# Mutating an antibody Fv against a bacterial excinuclease ABC C subunit domain protein

Target sequence: MYYTYVLESLASGRHYFGHTQNLEERLTRHNSGKVRSTKAFRPWRLIYYEEFATRSEAFQREQFFKTIEGRQWLKGRGIL

Starting Fv, numbered sequentially along each chain: VH: QITLKESGPTLVKPTQTLTLTCTVSGFSLTKYDIHWIRQPPGKALEWLGVINTLGGANYNAAFMSRLTITKDNSKNQVVLTMNNMDPVDTATYYCARYKIRILYFDYWGQGTLVTVSS VL: DIQMTQSPSSLSASVGDRVTITCKASQDIYNSLAWYQQKPGKAPKLLIYDASKRFTGVPDRFSGSGYGTDFTFTISSLQPEDIATYFCQQYLSILTTFGQGTKLEIK

Predicted structure:
């Protein structure tokens, strides 16, 4: 299983979008400073995810979340 | 008025499959995740799993092999199916809504006690 | 899994007493902790979220504090209607876990 996920920074309120096979391991990597793009805004909370059968589906969903339409979709559901 | 209500059998024999339905009102299943949590008599709450707004489900690893959560947005229903019930699965079963983004449970159903005995 | 260890398991106190309950997380959960009240035969009710913020309609006598792994829940002046089991929940991720609970009784 693959996951598209949304993080929220507890320090800044910023959001990060990614995909992974293991949500808890990936969250630990973000919070331990092992991901360059998220290191500066630690700590992070996993606030939302979606499950997919393939990595390609999860990646495409991540790309959607990074668009204006994707952010509007997330805001409309109270995620952002 | 936001409500959740669990329904289904209150007595199940060992090895049988439990099916519980959570019927919601006052909000849309397209906007909120629904979790299933159980409480064995005199014991801590145990998180069973979640179904998200798009129908993706995630399960506690301890129950993953015998647990299925599905939903029908148009019927305002979330369904828990748990195979191969055992007396240790005797518990009050709750469905709960969490507030999206913050991950705590703001509204709970009243719970339904399910007894597993021969 | 992030494990939540709650203490004490039970507690007896008098009306007007200050009551303190603790939860310890097996790893850093920052402020991602909620406290619930569960009266006998009833569903849990949310009291405190983000370690220290009171949920809508929760009386001022209920408070929470902590950050990281060690968290405290306090009832500043115990009332008769506060008889319940209290438990914590971590939600650093949506794959959430609960403390064992503290049963609070009035002397």
């Amino acid at each position: 299983m693959y996951y598209t996920y949304v993080l929220e920074s507890l320090a800044s309120g910023r959001h990060y979008f990614g995909h992974t096979q293991n949500l808890e391991e990936r969250l630990t990597r973000h919070n331990s400073g092992k991901v360059r793009s998220t290191k500066a805004f630690r700590p992070w909370r996993l606030i939302y995810y979606e499950e997919f059968a393939t990595r390609s589906e999860a990646f495409q969903r991540e790309q959607f979340f990074k668009t204006i339409e994707g952010r509007q979709w997330l805001k409309g559901r109270g995620i952002l | 008025q936001i409500t959740l209500k669990e329904s289904g059998p209150t007595l199940v024999k060992p090895t049988q499959t439990l099916t519980l339905t959570c019927t919601v009102s006052g909000f849309s299943l397209t906007k909120y995740d629904i979790h299933w949590i159980r409480q064995p008599p005199g014991k801590a709450l145990e998180w069973l799993g979640v179904i998200n707004t798009l129908g993706g489900a995630n399960y506690n690893a301890a129950f993953m092999s015998r647990l299925t959560i599905t939903k029908d947005n148009s019927k305002n229903q979330v369904v828990l199916t748990m195979n191969n019930m055992d007396p240790v699965d005797t518990a009050t079963y709750y469905c709960a809504r969490y507030k999206i983004r913050i991950l705590y449970f703001d509204y709970w159903g009243q719970g339904t006690l399910v007894t597993v005995s021969s | 899994d992030i494990q939540m260890t709650q203490s004490p398991s039970s507690l007896s106190a008098s009306v007007g007493d200050r009551v303190t309950i603790t939860c310890k997380a097996s790893q850093d959960i920052y402020n991602s902790l909620a406290w619930y009240q569960q009266k006998p035969g009833k569903a849990p009710k949310l009291l405190i979220y983000d370690a220290s913020k009171r949920f809508t309609g929760v009386p001022d006598r209920f408070s929470g504090s902590g950050y990281g792994t060690d968290f405290t829940f306090t009832i500043s002046s115990l009332q008769p209607e506060d008889i319940a089991t209290y438990f914590c929940q971590q939600y650093l991720s949506i794959l959430t876990t609960f403390g064992q609970g503290t049963k609070l009784e009035i002397k």

All structures and changes in binding described here came from computation, not measurement.

## Round 1: heavy-chain leucine 103 to isoleucine; light-chain aspartate 50 to serine and tyrosine 91 to serine

All three original residues met target Arg45. Light-chain Asp50 formed a salt bridge with it, while light-chain Tyr91 and heavy-chain Leu103 lay against it, the leucine also reaching target Ile47.

The variant ranked worse than the starting design, which remained the reference. It could not be placed reliably, but removing the charge opposite Arg45 was a plausible cost.

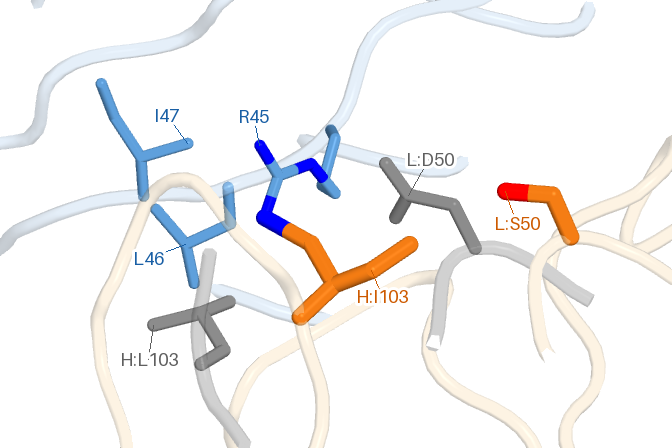
Heavy-chain leucine 103 to isoleucine and light-chain aspartate 50 to serine, with old side chains gray, new ones orange, and target Arg45, Leu46 and Ile47 blue. These views use one predicted model apiece and draw its polar contacts as dashes; only those that persist from model to model count as bonds in the text.

## Round 2: heavy-chain arginine 101 to tyrosine; light-chain tyrosine 30 to asparagine and aspartate 50 to isoleucine

Heavy-chain Arg101 paired with target Glu8 and rested on Ile79 and Leu80. Light-chain Tyr30 covered target Asn31 and Pro43, and Asp50 bridged to target Arg45.

These mutations were expected to reduce affinity greatly. No dependable structure emerged, although neither tyrosine nor isoleucine could have preserved a salt bridge.

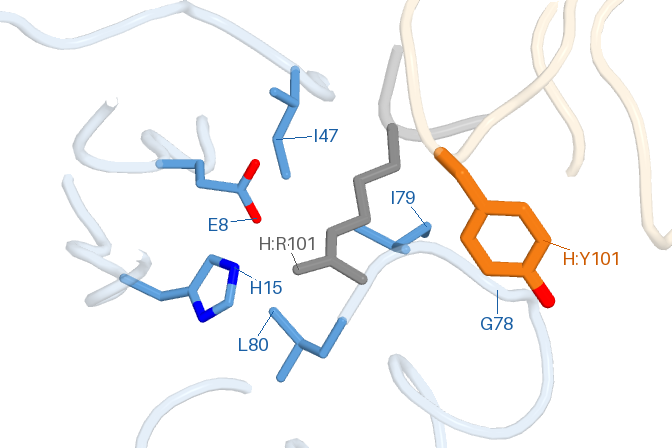
Heavy-chain arginine 101 to tyrosine, overlaid on the earlier pose near target Glu8, Ile79 and Leu80.

## Round 3: heavy-chain leucine 54 to proline and isoleucine 102 to lysine; light-chain tyrosine 91 to histidine

Heavy-chain Leu54 touched target Glu50 and Trp73. Heavy-chain Ile102 only grazed target Arg45, against which light-chain Tyr91 packed.

The modelled interaction became much stronger, and this variant became the reference. Pro54 lay against target Arg77, Lys102 remained peripheral, and His91 hydrogen-bonded to Arg45 through both backbone and side chain. Light-chain Asn31 lost its bond to Arg45, but light-chain Ile94 gained a backbone bond with target Leu46. Histidine's smaller, polar ring may have suited the arginine better, though no mutation was tested alone.

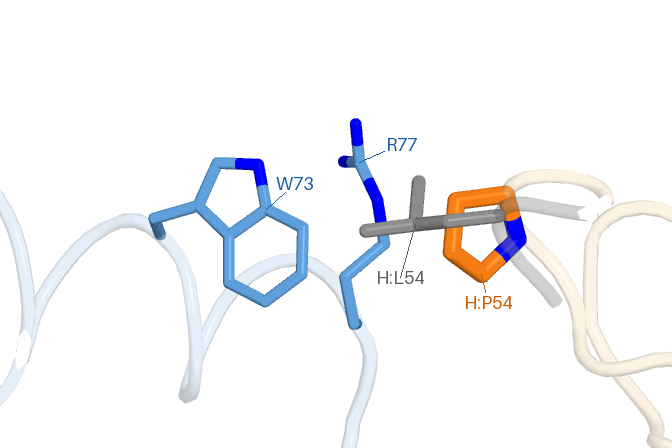
Heavy-chain leucine 54 to proline, superimposed beside target Trp73 and Arg77.

## Round 4: heavy-chain asparagine 52 to alanine and lysine 102 to aspartate; light-chain leucine 95 to tyrosine

Heavy-chain Asn52 and Lys102 brushed target Tyr48 and Arg45, respectively. Light-chain Leu95 nestled against target Leu23 and Tyr49.

The predicted effect was strongly negative. Without a trustworthy pose the cause stayed uncertain, though tyrosine may have been too bulky for the leucine's place.

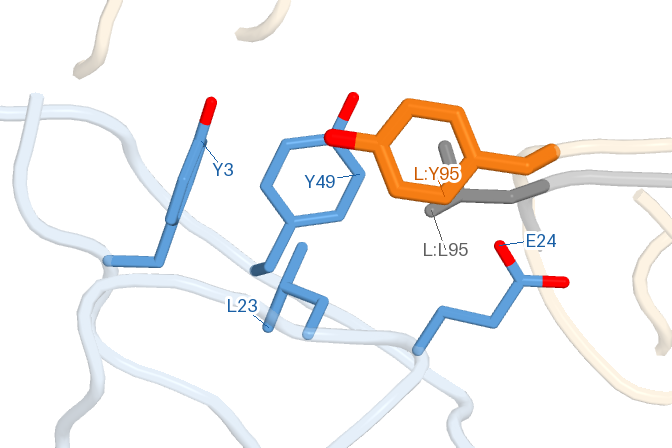
Light-chain leucine 95 to tyrosine, near target Leu23, Glu24 and Tyr49.

## Round 5: heavy-chain tyrosine 59 to isoleucine and isoleucine 100 to leucine; light-chain phenylalanine 55 to tyrosine

Heavy-chain Tyr59 skimmed target Tyr49, and heavy-chain Ile100 rested on target Gly78 and Ile79. Light-chain Phe55 made no lasting contact.

The combination was expected to enhance affinity and was carried forward as the reference. Leu100 only grazed Gly78, and neither Ile59 nor Tyr55 engaged the target consistently, so the contacts did not explain the gain.

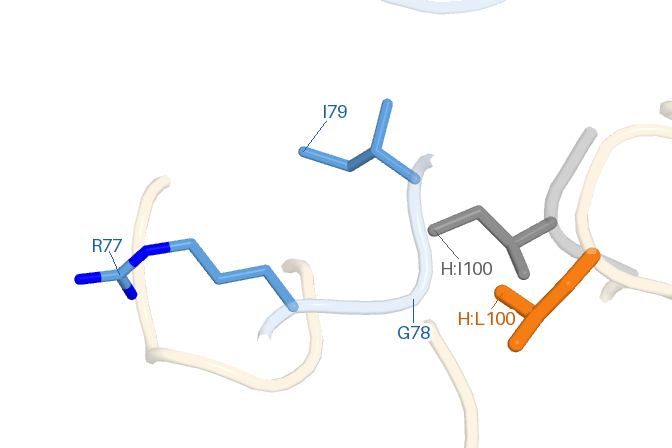
Heavy-chain isoleucine 100 to leucine, near target Arg77, Gly78 and Ile79.

## Round 6: heavy-chain proline 54 to glycine and arginine 101 to glycine; light-chain leucine 92 to glutamine

Heavy-chain Pro54 met target Arg77, while Arg101 engaged target Glu8, Ile47, Ile79 and Leu80. Light-chain Leu92 touched target Leu27 and bonded backbone to backbone with Leu46.

The variant ranked far worse than the reference. In a shifted pose, Gly54 lost contact, Gly101 made only a backbone bond with Ile47, and Gln92 bonded to the backbone of target Trp44. Stripping away the arginine's charge and long packing surface probably contributed.

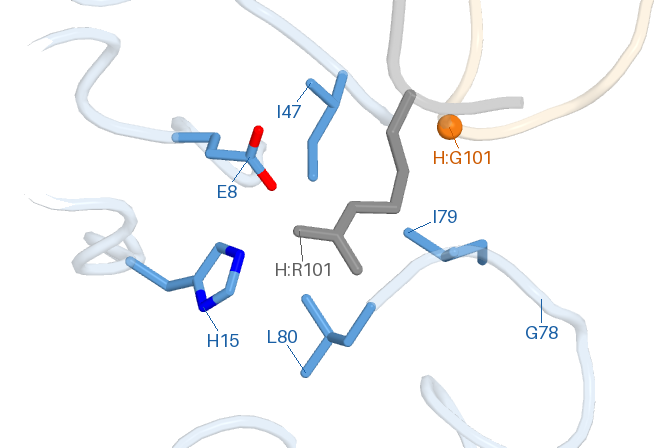
Heavy-chain arginine 101 to glycine, near target Glu8, Ile47, Ile79 and Leu80.

## Round 7: heavy-chain threonine 53 to tryptophan; light-chain tyrosine 30 to glutamine and leucine 92 to tyrosine

Heavy-chain Thr53 hydrogen-bonded to the backbone of target Arg77. Light-chain Tyr30 held target Asn31 and Pro43, and Leu92 met target Leu27 and Leu46.

The modelled interaction weakened sharply, and the antibody docked differently. Trp53 lay against target Tyr3, Leu23 and Tyr49, while Tyr92 and, faintly, Gln30 met Arg77. The larger rings may not have fitted the previous arrangement.

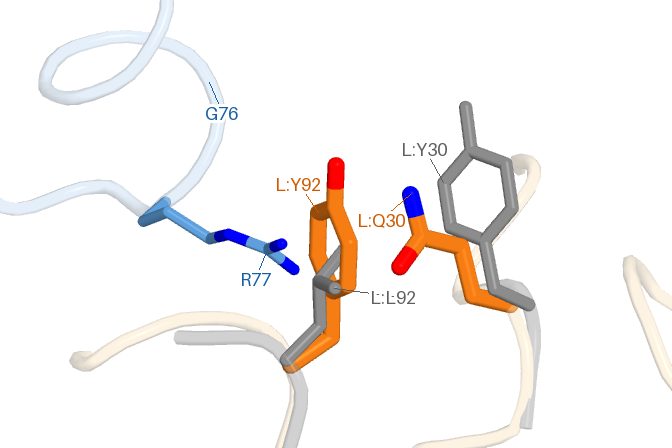
Light-chain leucine 92 to tyrosine and tyrosine 30 to glutamine, superimposed near target Gly76 and Arg77.

## Round 8: light-chain tyrosine 30 to asparagine, serine 32 to threonine and leucine 95 to isoleucine

Tyr30 covered target Asn31 and Pro43, Ser32 hydrogen-bonded to target Arg45, and Leu95 touched target Leu23 and Tyr49.

This set was expected to hurt considerably. Asn30 kept Pro43 but lost Asn31, and both it and Thr32 touched target Leu10. Ile95 traded Tyr49 for target Glu24. The new packing apparently could not replace the hydrogen bonds lost at positions 30 and 32.

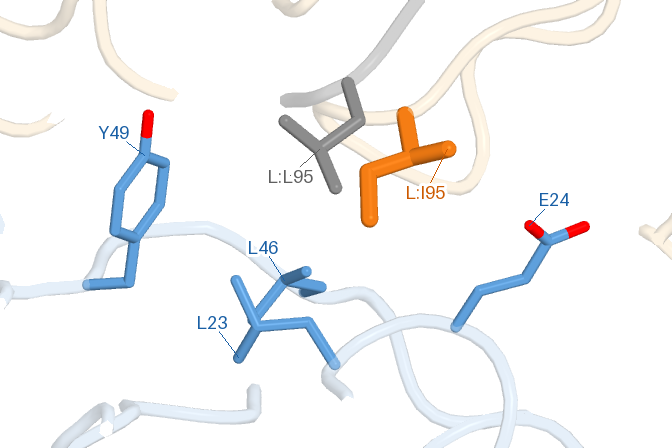
Light-chain leucine 95 to isoleucine, near target Leu23, Glu24 and Tyr49.

## Round 9: heavy-chain proline 54 to leucine and lysine 102 to aspartate; light-chain leucine 92 to glutamate

Heavy-chain Pro54 leaned on target Arg77, and Lys102 brushed target Arg45. Light-chain Leu92 contacted target Leu27 and Leu46.

Predicted affinity fell steeply, and the pose was unresolved. Placing a carboxylate against nonpolar Leu27 was one possible penalty, because burying a charge is costly.

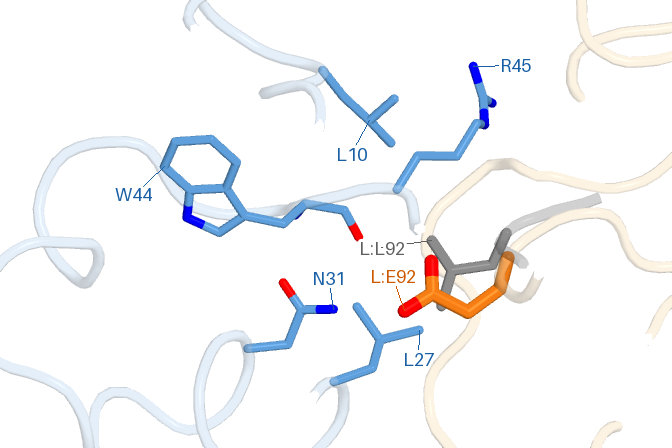
Light-chain leucine 92 to glutamate, overlaid on the earlier pose near target Leu27, Asn31 and Trp44.

## Round 10: heavy-chain asparagine 58 to aspartate; light-chain aspartate 50 to serine and isoleucine 94 to valine

Heavy-chain Asn58 rested on target Tyr49. Light-chain Asp50 paired with target Arg45, and Ile94 lay along target Leu46, Ile47 and Tyr49.

The design ranked much worse. Val94 preserved the isoleucine's contacts, but Asp58 and Ser50 disengaged, and light-chain His91 lost a hydrogen bond to Arg45. These losses seemed likelier causes than the smaller valine.

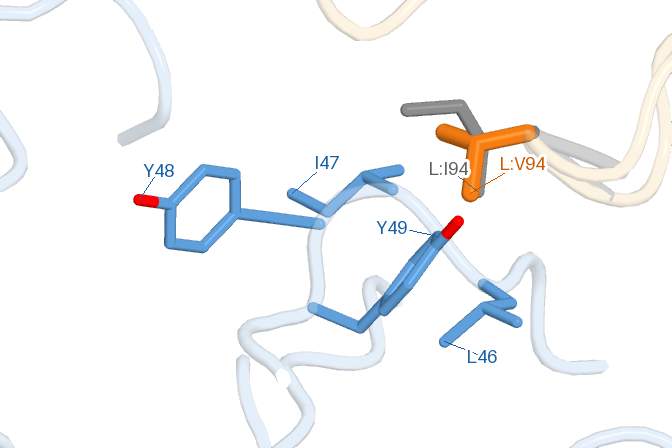
Light-chain isoleucine 94 to valine, near target Leu46, Ile47 and Tyr49.

## Round 11: heavy-chain leucine 103 to aspartate; light-chain serine 32 to tyrosine and aspartate 50 to threonine

Target Arg45 received packing from heavy-chain Leu103, a hydrogen bond from light-chain Ser32 and a salt bridge from light-chain Asp50. The leucine also touched target Ile47.

The predicted effect was negative. Asp103 took over the salt bridge, Tyr32 lay against target Leu10, Pro43 and Arg45, and Thr50 lost contact. Relocating the charge may have compensated only partly, since the pose shifted and heavy-chain contacts with target Arg77 disappeared.

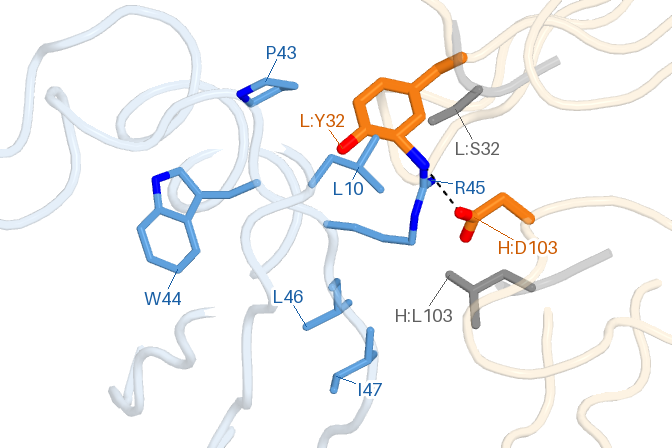
Light-chain serine 32 to tyrosine and heavy-chain leucine 103 to aspartate, near target Leu10, Pro43 and Arg45.

## Round 12: heavy-chain proline 54 to glutamate; light-chain glutamine 27 to leucine and serine 32 to tyrosine

Heavy-chain Pro54 sat against target Arg77. Light-chain Gln27 grazed target Thr28, and Ser32 bonded to target Arg45.

The modelled interaction became far weaker. Glu54 formed a salt bridge with Arg77 but also approached target Glu50, Leu27 on the light chain found no stable partner, and Tyr32 replaced hydrogen bonding with packing. Repulsion between the glutamates may have offset the new bridge.

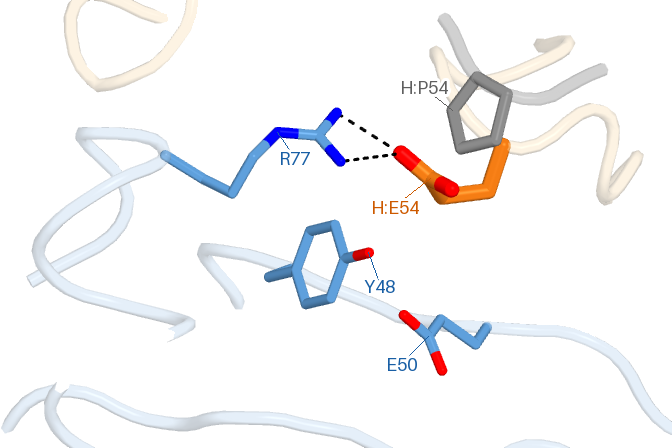
Heavy-chain proline 54 to glutamate, superimposed near target Glu50 and Arg77.

## Round 13: heavy-chain asparagine 58 to phenylalanine and leucine 100 to alanine; light-chain tyrosine 30 to threonine

Heavy-chain Asn58 touched target Tyr49, and Leu100 skimmed target Gly78. Light-chain Tyr30 spanned target Asn31 and Pro43.

The mutations were expected to reduce affinity markedly. Phe58 met target Leu23 instead, Ala100 lost contact, and Thr30 retained only Pro43. Like asparagine earlier, threonine was probably too short to cover the tyrosine's site.

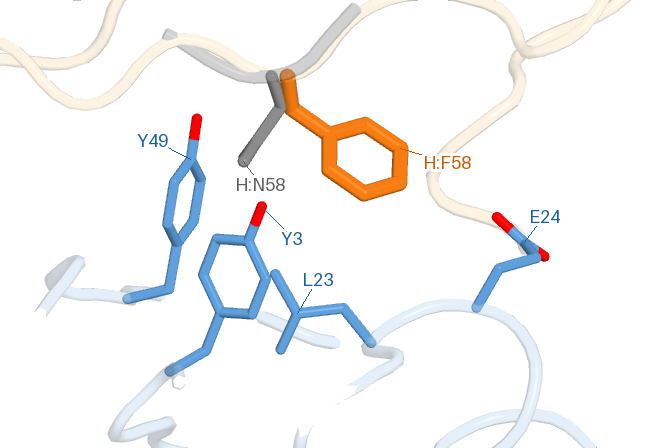
Heavy-chain asparagine 58 to phenylalanine, superimposed near target Leu23 and Tyr49.

## Round 14: heavy-chain lysine 102 to aspartate; light-chain leucine 92 to tyrosine and isoleucine 94 to leucine

Heavy-chain Lys102 scarcely reached target Arg45. Light-chain Leu92 and Ile94 both hydrogen-bonded to the backbone of target Leu46.

This variant ranked far below the reference. Asp102 stayed peripheral, Tyr92 contacted target Leu27 and Asn31, and Leu94 kept only target Tyr49. The backbone bonds to Leu46 vanished, suggesting that side-chain shape helped align this loop with the target strand.

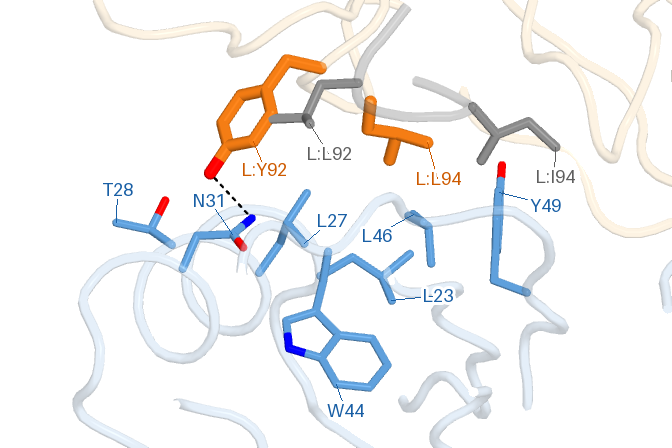
Light-chain leucine 92 to tyrosine and isoleucine 94 to leucine, near target Leu27, Asn31, Leu46 and Tyr49.

## Round 15: heavy-chain asparagine 58 to lysine; light-chain histidine 91 to tyrosine and isoleucine 94 to tyrosine

Heavy-chain Asn58 met target Tyr49. Light-chain His91 hydrogen-bonded to target Arg45, and Ile94 followed the target strand at Leu46, Ile47 and Tyr49.

The changes were expected to hurt badly. Lys58 kept Tyr49, but Tyr91 merely leaned on Arg45, and Tyr94 lost Ile47 and the backbone bond to Leu46. This fitted a useful role for histidine's hydrogen bonds without isolating it.

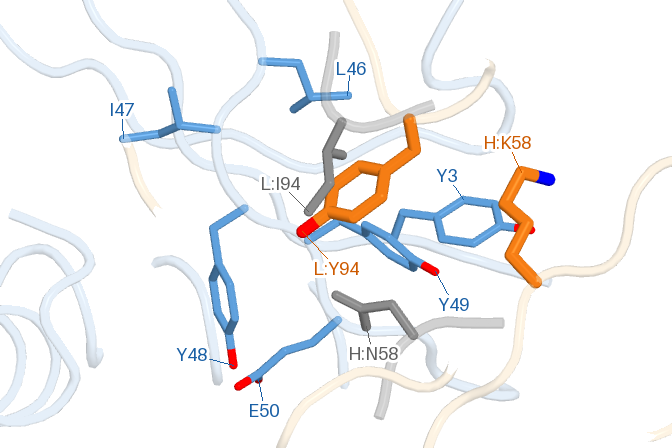
Light-chain isoleucine 94 to tyrosine and heavy-chain asparagine 58 to lysine, near target Leu46, Ile47 and Tyr49.

## Round 16: heavy-chain isoleucine 59 to tyrosine and arginine 101 to leucine; light-chain serine 93 to leucine

Heavy-chain Ile59 had no regular partner, whereas Arg101 bridged to target Glu8 and touched Ile47, Ile79 and Leu80. Light-chain Ser93 brushed target Leu27 and Leu46.

The predicted effect was heavily negative, with no reliable placement. Like tyrosine and glycine at position 101, leucine offered Glu8 no opposite charge, a likely contributor.

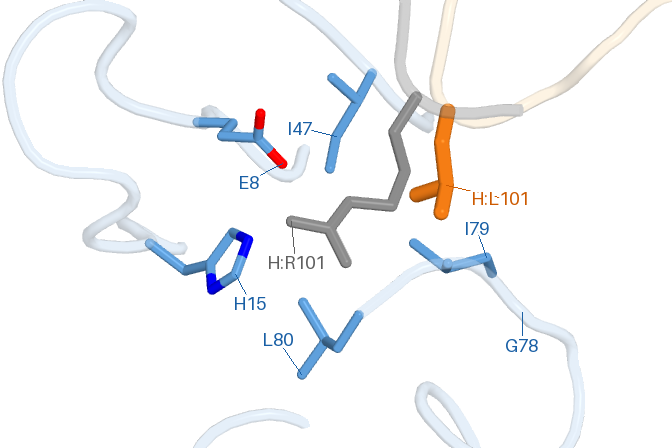
Heavy-chain arginine 101 to leucine, near target Glu8, Ile47, Ile79 and Leu80.

## The resulting design and what the predictions favored

The best design came from round 5: VH: QITLKESGPTLVKPTQTLTLTCTVSGFSLTKYDIHWIRQPPGKALEWLGVINTPGGANINAAFMSRLTITKDNSKNQVVLTMNNMDPVDTATYYCARYKLRKLYFDYWGQGTLVTVSS VL: DIQMTQSPSSLSASVGDRVTITCKASQDIYNSLAWYQQKPGKAPKLLIYDASKRYTGVPDRFSGSGYGTDFTFTISSLQPEDIATYFCQQHLSILTTFGQGTKLEIK

It carried heavy-chain Pro54, Ile59, Leu100 and Lys102 with light-chain Tyr55 and His91. It ranked far better than the start, and its interface was predicted with moderate confidence.

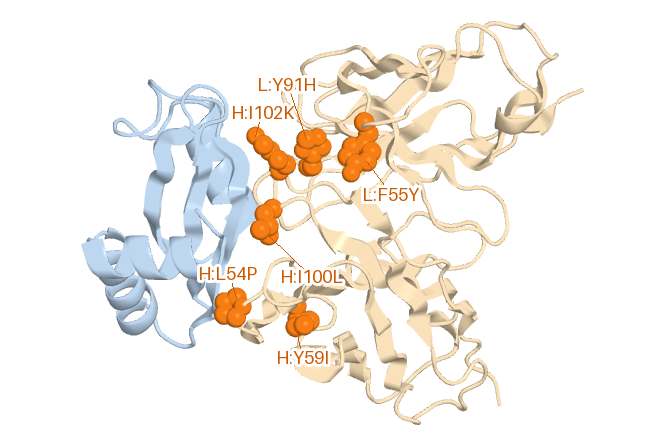
The whole complex, with the target pale blue, the binder pale orange and side chains that differ from the start as orange spheres.

Because mutations always came in groups, individual preferences remained inferences. The predictions favored surrounding target Arg45 with an acid at light-chain 50 and compact hydrogen-bonding residues at light-chain 32 and 91. At heavy-chain 101 they favored arginine, whose charge met target Glu8 while its long side chain packed among nonpolar residues.

They also favored aliphatic light-chain Leu92, Ile94 and Leu95 against the target's nonpolar surface, with backbone pairing to Leu46 intact, and the long, hydroxyl-bearing light-chain Tyr30 across target Asn31 and Pro43. On the heavy chain, compact Thr53 and Pro54 suited target Arg77, Asn58 suited target Tyr49, and Leu103 covered target Arg45 and Ile47.

The combinations to avoid, according to the predictions, removed either salt bridge, shortened light-chain Tyr30, put aromatic rings at light-chain 32, 92, 94 or 95, or introduced acids at heavy-chain 54 or 102.